The target is human C2 domain-containing protein 3 (C2CD3).

Target sequence: SSGLLDVGLRYRRSPRTAEGVLAARTVSISVQIIRACGLQAAAKALAEREPALQFSATVGVNASVTTHLSFLPQGEQRRTHPVACSFCPEFSHHVEFTCNLVTQHCSGEACFLAELLEFAEVIFAVYHENTKSASDIISIESCKEYLLGVVKVPTKELLIKRSGITGWY

Starting minibinder: SEKVVIYVRGDDPRKLWEIAKKVLEEARKLGLEVWVEYDPKTGTLIILVTGDSPEELEKAVELAKEIAEKYGAKVEVRRE

Co-folded model of the target and the binder:
């Protein structure tokens, strides 16, 4: 892919405490969405068939990023605030997914989180968003947002690396 | 924060592009956030400017009007 997204993933168990039975049953998966770059090329490619992107592809996109953990429902996805008119936005956004170590939503069977993480992904979707005022005032049938790219980061390395996964994707 | 929407209409998309670039540059020097959209159906450039300083927002509006007039474009401003 031509676009780059600077992200970090961490796997954190609840610390052991006097109240630790409940805390020991959950895990936090922390996701950092730090910044993106290379968005002009994606915007220009899309603008070839989306005339509304013509100016954004030359001056900057209003970027936001959704984050979805693949084994969670789509409704659990999270979204950064948009960063106005830039091809290299800084998001500095943090998302935390709290997961049970043992779950029962896998076909009625009990399932360890580690089994899910072995094949799961964190899915980042990068969008260009219309301005709120423009969409409220102008009677056009254009989309309120345009997908610029998708980044998928496998979670299985979290089972091995305590320091987590970080870098550009 | 406060926001202003600037609508710019003209016959020449290249002139609208130049207006957008110049307004973006000047508004950012004033410490304002700038959002740019284009409506191809009406040939309208939409510039949304936001910030915490009403004084700087009004300077951006006046600069946008001056820039657009140099290119022969029509300007409409809405304040929110």
């Amino acid at each position: 892919s031509s676009g780059l997204l600077d992200v970090g993933l961490r796997y954190r168990r609840s610390p052991r405490t006097a109240e630790g039975v409940l805390a020991a049953r959950t895990v936090s998966i922390s996701v950092q969405i730090i910044r993106a770059c290379g968005l002009q090329a994606a915007a220009k490619a899309l603008a070839e068939r989306e005339p509304a992107l013509q100016f954004s592809a030359t001056v900057g996109v209003n970027a936001s990023v959704t984050t979805h953990l693949s084994f969670l429902p789509q409704g659990e996805q999270r979204r950064t605030h948009p960063v106005a008119c830039s091809f290299c936005p800084e998001f500095s956004h943090h998302v935390e997914f709290t997961c049970n170590l043992v779950t029962q939503h896998c076909s009625g069977e009990a399932c360890f989180l580690a089994e899910l993480l072995e094949f799961a992904e964190v899915i980042f979707a990068v969008y260009h968003e219309n301005t709120k005022s423009a969409s409220d005032i102008i009677s056009i049938e254009s989309c309120k947002e345009y997908l610029l790219g998708v980044v998928k980061v496998p979670t299985k390395e979290l089972l091995i690396k305590r320091s987590g996964i970080t870098g550009w994707y | 924060s406060e926001k202003v929407v600037i609508y710019v209409r003209g016959d020449d998309p290249r002139k609208l592009w130049e207006i957008a670039k110049k307004v973006l540059e000047e508004a950012r020097k004033l410490g304002l956030e700038v959002w740019v959209e284009y409506d191809p159906k009406t040939g309208t450039l939409i510039i949304l400017v936001t910030g915490d300083s009403p004084e700087e927002l009004e300077k951006a509006v006046e600069l946008a009007k001056e820039i657009a007039e140099k290119y022969g474009a029509k300007v409409e401003v809405r304040r929110e």

Every structure here, like every gain, loss or tie, is a computational estimate rather than a measurement.

We begin with three binder substitutions: Val5 to Phe in the first strand, Arg14 to Glu in the first helix and Trp35 to Ile in the second strand. The way I see it, they are a non-event for predicted binding. Neither design finds a reliable position on the target, so the starting design remains the incumbent.

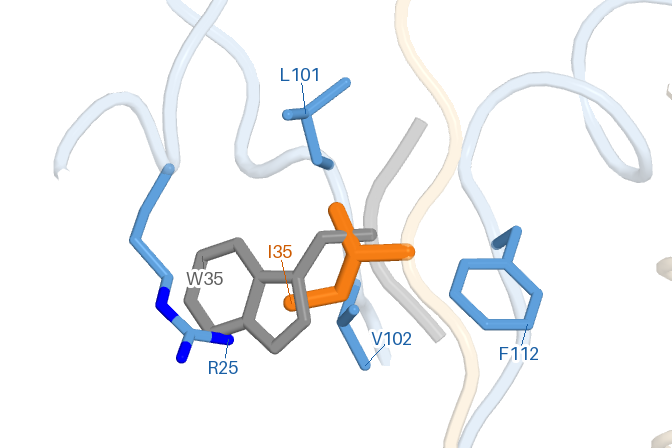
Trp35 to Ile near target Arg25, Leu101, Val102 and Phe112, with the earlier binder superimposed on the new model; old side chains are gray, new ones orange and target residues blue. Dashes in these pictures mark polar contacts in a single prediction; the text goes by what most predictions agree on, which may be fewer bonds.

Round two combines Arg14 to Glu, Leu24 to Met, Glu33 to Trp, Trp35 to Ile and Ile46 to Leu. Here's my read: a large gain in predicted affinity. The binder now docks convincingly. Its Met24, on the first helix, meets target Ala84 and Cys85. Along its second strand, Trp33 rests against target His81 and Pro82, and Ile35 against target Asn62, Pro82 and Glu129. Its third-strand Leu46 reaches target Ile138, while Glu14 makes no lasting contact. The new nonpolar side chains plausibly form a matching surface, though I can't credit any one. All five carry forward.

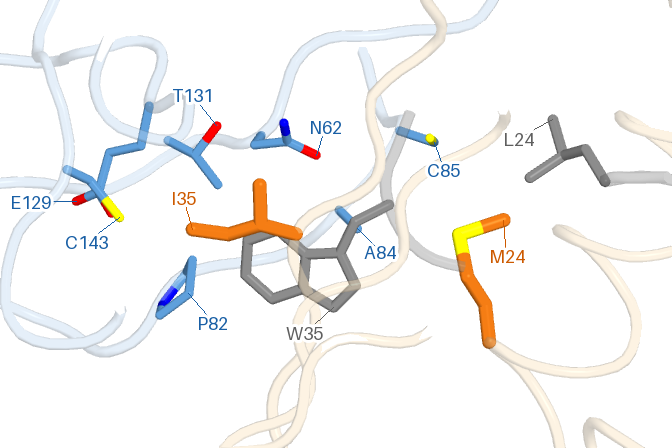
Trp35 to Ile and Leu24 to Met, with target Asn62, Pro82, Ala84, Cys85 and Glu129.

Round three tries Val5 to Phe alone. As a result, some predicted affinity is probably lost. Valine sits against target Ile140, whereas the larger ring only grazes target Thr131. The binder shifts, bringing its Tyr7 to target Ile137 and letting its Asp39 hydrogen-bond to target Ser139, apparently without making up the difference. We keep valine.

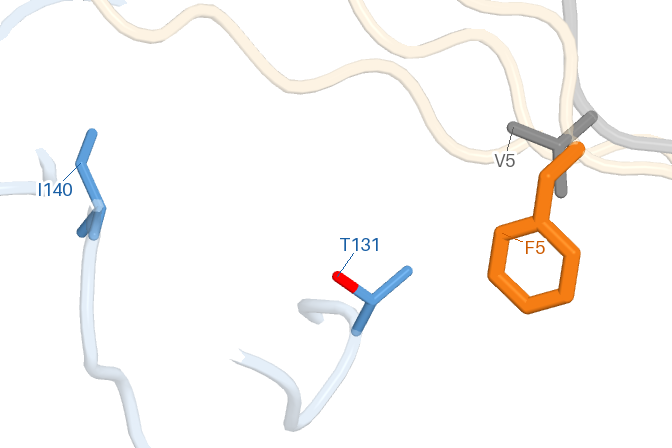
Val5 to Phe, with target Thr131 and Ile140.

Next comes Trp33 to Ser. The computed binding outcome, against the incumbent, is a large loss. The binder no longer docks reliably. I infer that the target's His81 and Pro82 loop needs a broad ring to lean on, which a small polar serine cannot supply. Tryptophan stays.

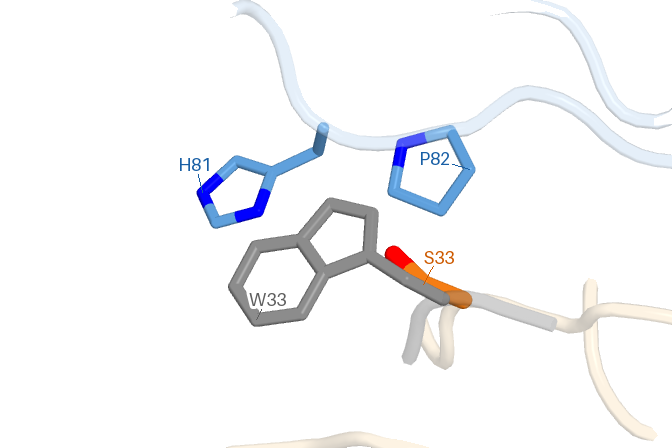
Trp33 to Ser, with target His81 and Pro82.

Round five pairs Met24 to Ile with Glu37 to Thr. Under these substitutions, modelled affinity goes down sharply. In the incumbent, second-strand Glu37 lies against target Asn130 and Thr131, hydrogen-bonding to both the backbone and side chain of Thr131. The variant has no dependable placement, and either substitution could be responsible. The incumbent stands.

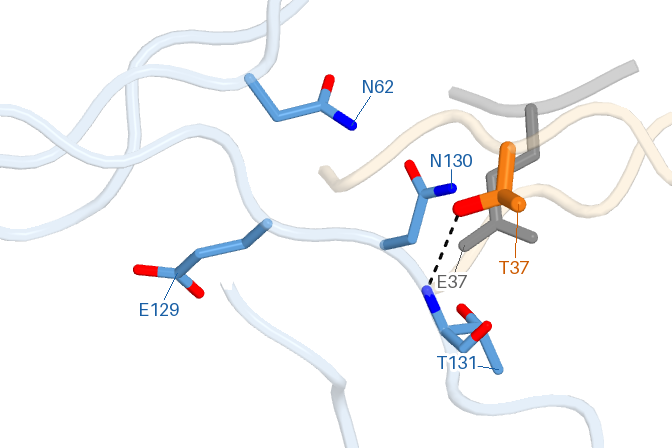
Glu37 to Thr, with target Asn62, Glu129, Asn130 and Thr131.

Round six takes Met24 to Ile alone. Under this substitution, the interface is predicted to become stronger. Both side chains touch target Ala84 and Cys85, so the contacts don't explain the gain; perhaps the stiffer, branched isoleucine gives up less freedom on binding. Ile24 joins the incumbent, and the previous loss now points to Thr37, at least in that setting.

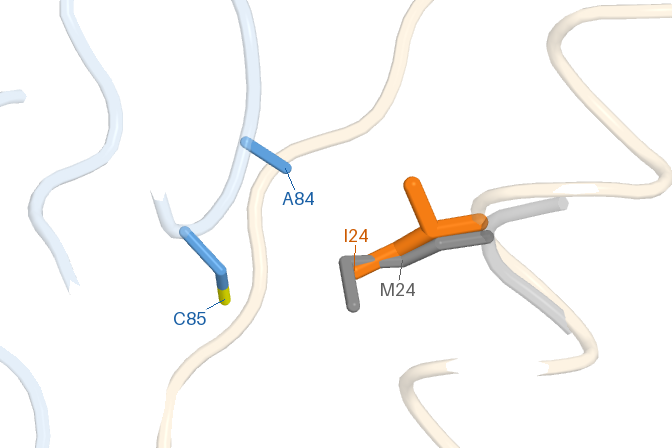
Met24 to Ile, with target Ala84 and Cys85.

Round seven brings Val5 to Phe together with Glu37 to Thr. The way I see it, this is a heavy loss for predicted binding. Thr37 hydrogen-bonds to target Asn130 and the Thr131 backbone but lacks the bond to that side chain, and Phe5 only brushes target Ile140. The binder also shifts: its Trp17 leaves target Phe55 and Cys85, and its Val36 leaves Phe55. I suspect that lost hydrophobic packing is costly. We keep neither substitution.

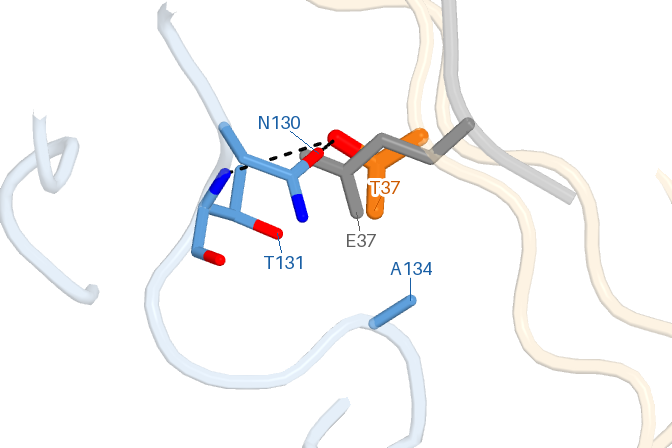
Glu37 to Thr, with target Asn130, Thr131 and Ala134.

Now consider Pro13 to Trp, in the first helix, with Leu46 to Ile. Here's my read: a loss in computed affinity. Trp13 reaches target Phe55 and Val59, where proline had no steady partner. Binder position 46 moves from target Thr131, its partner in this incumbent, to Ile138, while binder Ile35 picks up Thr131. Binder Asp39 also ends up near target Asp136, and repulsion between those negative charges may outweigh the added packing. The incumbent holds.

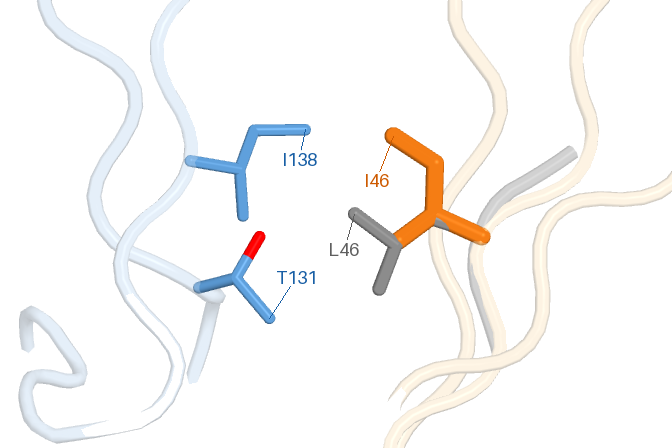
Leu46 to Ile, with target Thr131 and Ile138.

Round nine combines Pro13 to Trp with Glu37 to Thr. As a result, a great deal of predicted affinity is lost. There is no trustworthy docking to inspect. Giving up the glutamate's hold on target Thr131 may again be the trouble, and tryptophan offers no rescue. Both are dropped.

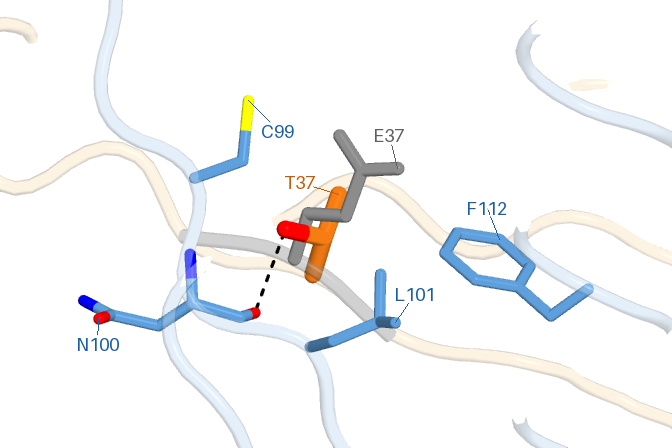
Glu37 to Thr near target Cys99, Asn100, Leu101 and Phe112, with the earlier binder superimposed.

Round ten makes Val5 to Phe, Asp11 to Met in a loop, and Trp33 to Tyr. Compared with the incumbent, the predicted binding outcome is a wash. Tyr33 still covers target His81 and Pro82, suggesting that another aromatic ring can serve there. Neither Phe5 nor Met11 steadily engages the target. As the binder shifts, its Glu80 leaves target Ile140, while its Tyr7 and Asp39 pick up target Ile137 through Ser139. These effects may cancel, and nothing carries forward.

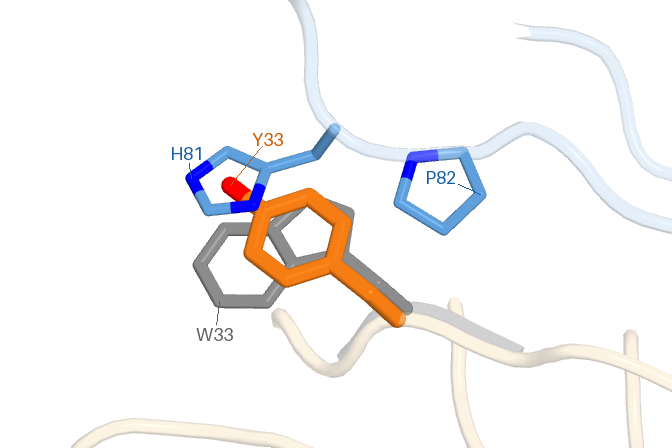
Trp33 to Tyr, with target His81 and Pro82.

Round eleven combines Val5 to Phe, Asp11 to Leu, Glu37 to Thr and Leu46 to Ile. Under this set, predicted affinity goes up. Phe5 trades target Ile140 for Thr131 and Ser142. Thr37 preserves the packing against target Asn130 and Thr131 and the bond to the latter's backbone, and Ile46 also sits against Thr131. Binder Lys3 gains a hydrogen bond to target Ser142, binder Leu45 replaces Val36 against target Phe55, and binder Glu80 lets go of target Ile140.

Notice that round seven also had Phe5 and Thr37. The difference is Leu11, which has no stable target contact, and Ile46. My inference is that positions 5, 37 and 46 fit around target Thr131 as a group, though Leu11 could act indirectly. All four enter the incumbent.

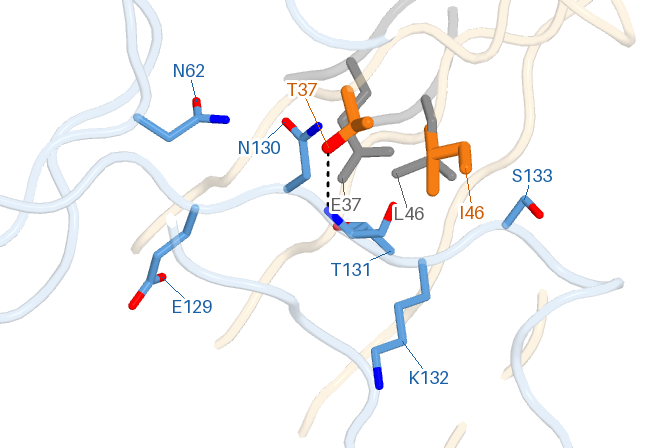
Glu37 to Thr and Leu46 to Ile, with target Asn62 and Glu129 through Ser133.

Round twelve changes Leu11 to Asp, Asp12 to Ser and Pro13 to Phe, where the loop enters the first helix. With these, the interface is expected to become much weaker. None of these positions holds the target before or after, yet the binder docks differently. Direct contacts can't explain that; perhaps Asp12 and Pro13 help start the helix and set its position. The incumbent stays.

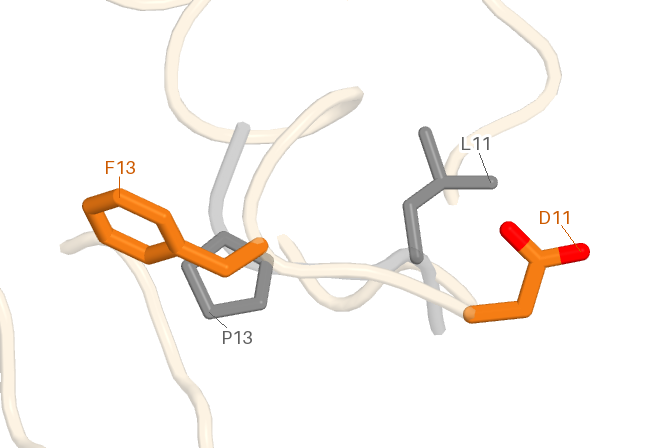
Pro13 to Phe and Leu11 to Asp, with the earlier binder superimposed and no target residue near enough to draw.

Round thirteen tries Trp17 to Leu, Ile35 to Ser and Val36 to Tyr. The way I see it, they are a major loss for modelled binding. In the incumbent, first-helix Trp17 spans target Phe55, Val59 and Cys85, Ile35 covers target Asn62, Pro82 and Glu129, and Val36 hydrogen-bonds through its backbone to Asn62. The variant lands elsewhere: Leu17 has no steady partner, Ser35 hydrogen-bonds to target Glu115 and the Phe112 backbone, and Tyr36 scarcely touches. Shrinking two hydrophobic side chains while enlarging a third plausibly spoils the fit. None is kept.

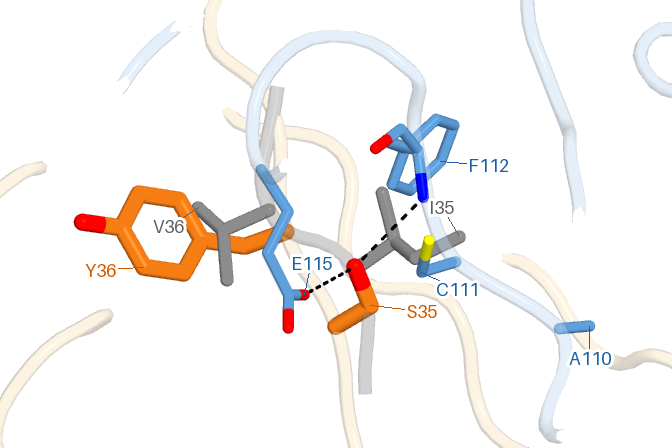
Ile35 to Ser and Val36 to Tyr near target Ala110, Cys111, Phe112 and Glu115, with the earlier binder superimposed.

Round fourteen pairs Thr37 to Leu with Leu48 to Ala in the third strand. Here's my read: a steep loss in predicted affinity. The binder relocates, putting Leu37 against target Leu101 and Ala48 faintly against target Phe71. Leucine lacks threonine's hydroxyl, which may matter beside target Thr131. Leu48 only skimmed target Thr131 and Cys143, but it might support the binder's own fold. I can't separate the two, and neither is adopted.

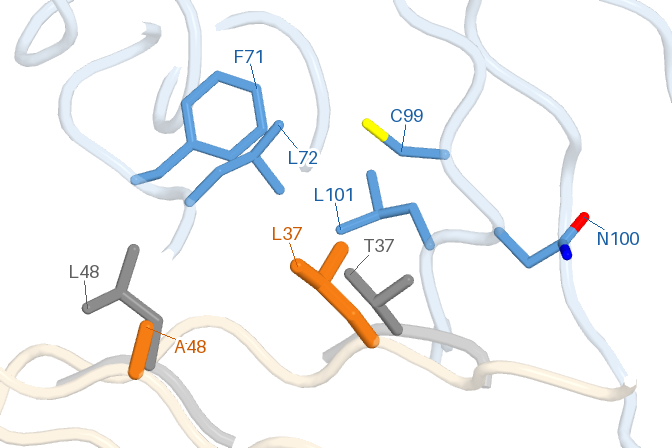
Thr37 to Leu and Leu48 to Ala near target Phe71 and Leu101, with the earlier binder superimposed.

The best design overall comes from round eleven, with a confidently modelled interface and far better predicted binding than the start. Its new residues are Phe5, Leu11, Glu14, Ile24, Trp33, Ile35 and Thr37, and position 46 is back to isoleucine.

Final sequence: SEKVFIYVRGLDPEKLWEIAKKVIEEARKLGLWVIVTYDPKTGTLIILVTGDSPEELEKAVELAKEIAEKYGAKVEVRRE

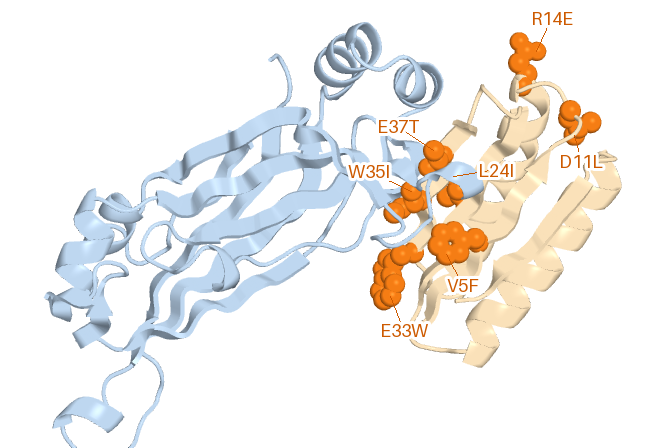
The final complex, with the target pale blue, the binder pale orange and side chains that differ from the start as orange spheres.

So what does this target want? The predictions favor a largely nonpolar face built on the binder's second strand and first helix. That means an aromatic ring at 33 for target His81 and Pro82, isoleucine at 24 for target Ala84 and Cys85, and compact branched residues at 35 and 36 beside target Asn62. Binder Trp17, Tyr38 and Leu45 supply hydrophobic cover for target Phe55. At target Thr131, the predictions favor a hydrogen-bonding residue at binder position 37: glutamate, or threonine when accompanied by Phe5, Leu11 and Ile46. They argue against serine at 33 and, less certainly because the substitutions came in groups, against shrinking binder positions 17, 35 or 48, replacing its Asp12 and Pro13, or bringing an acidic side chain near target Asp136.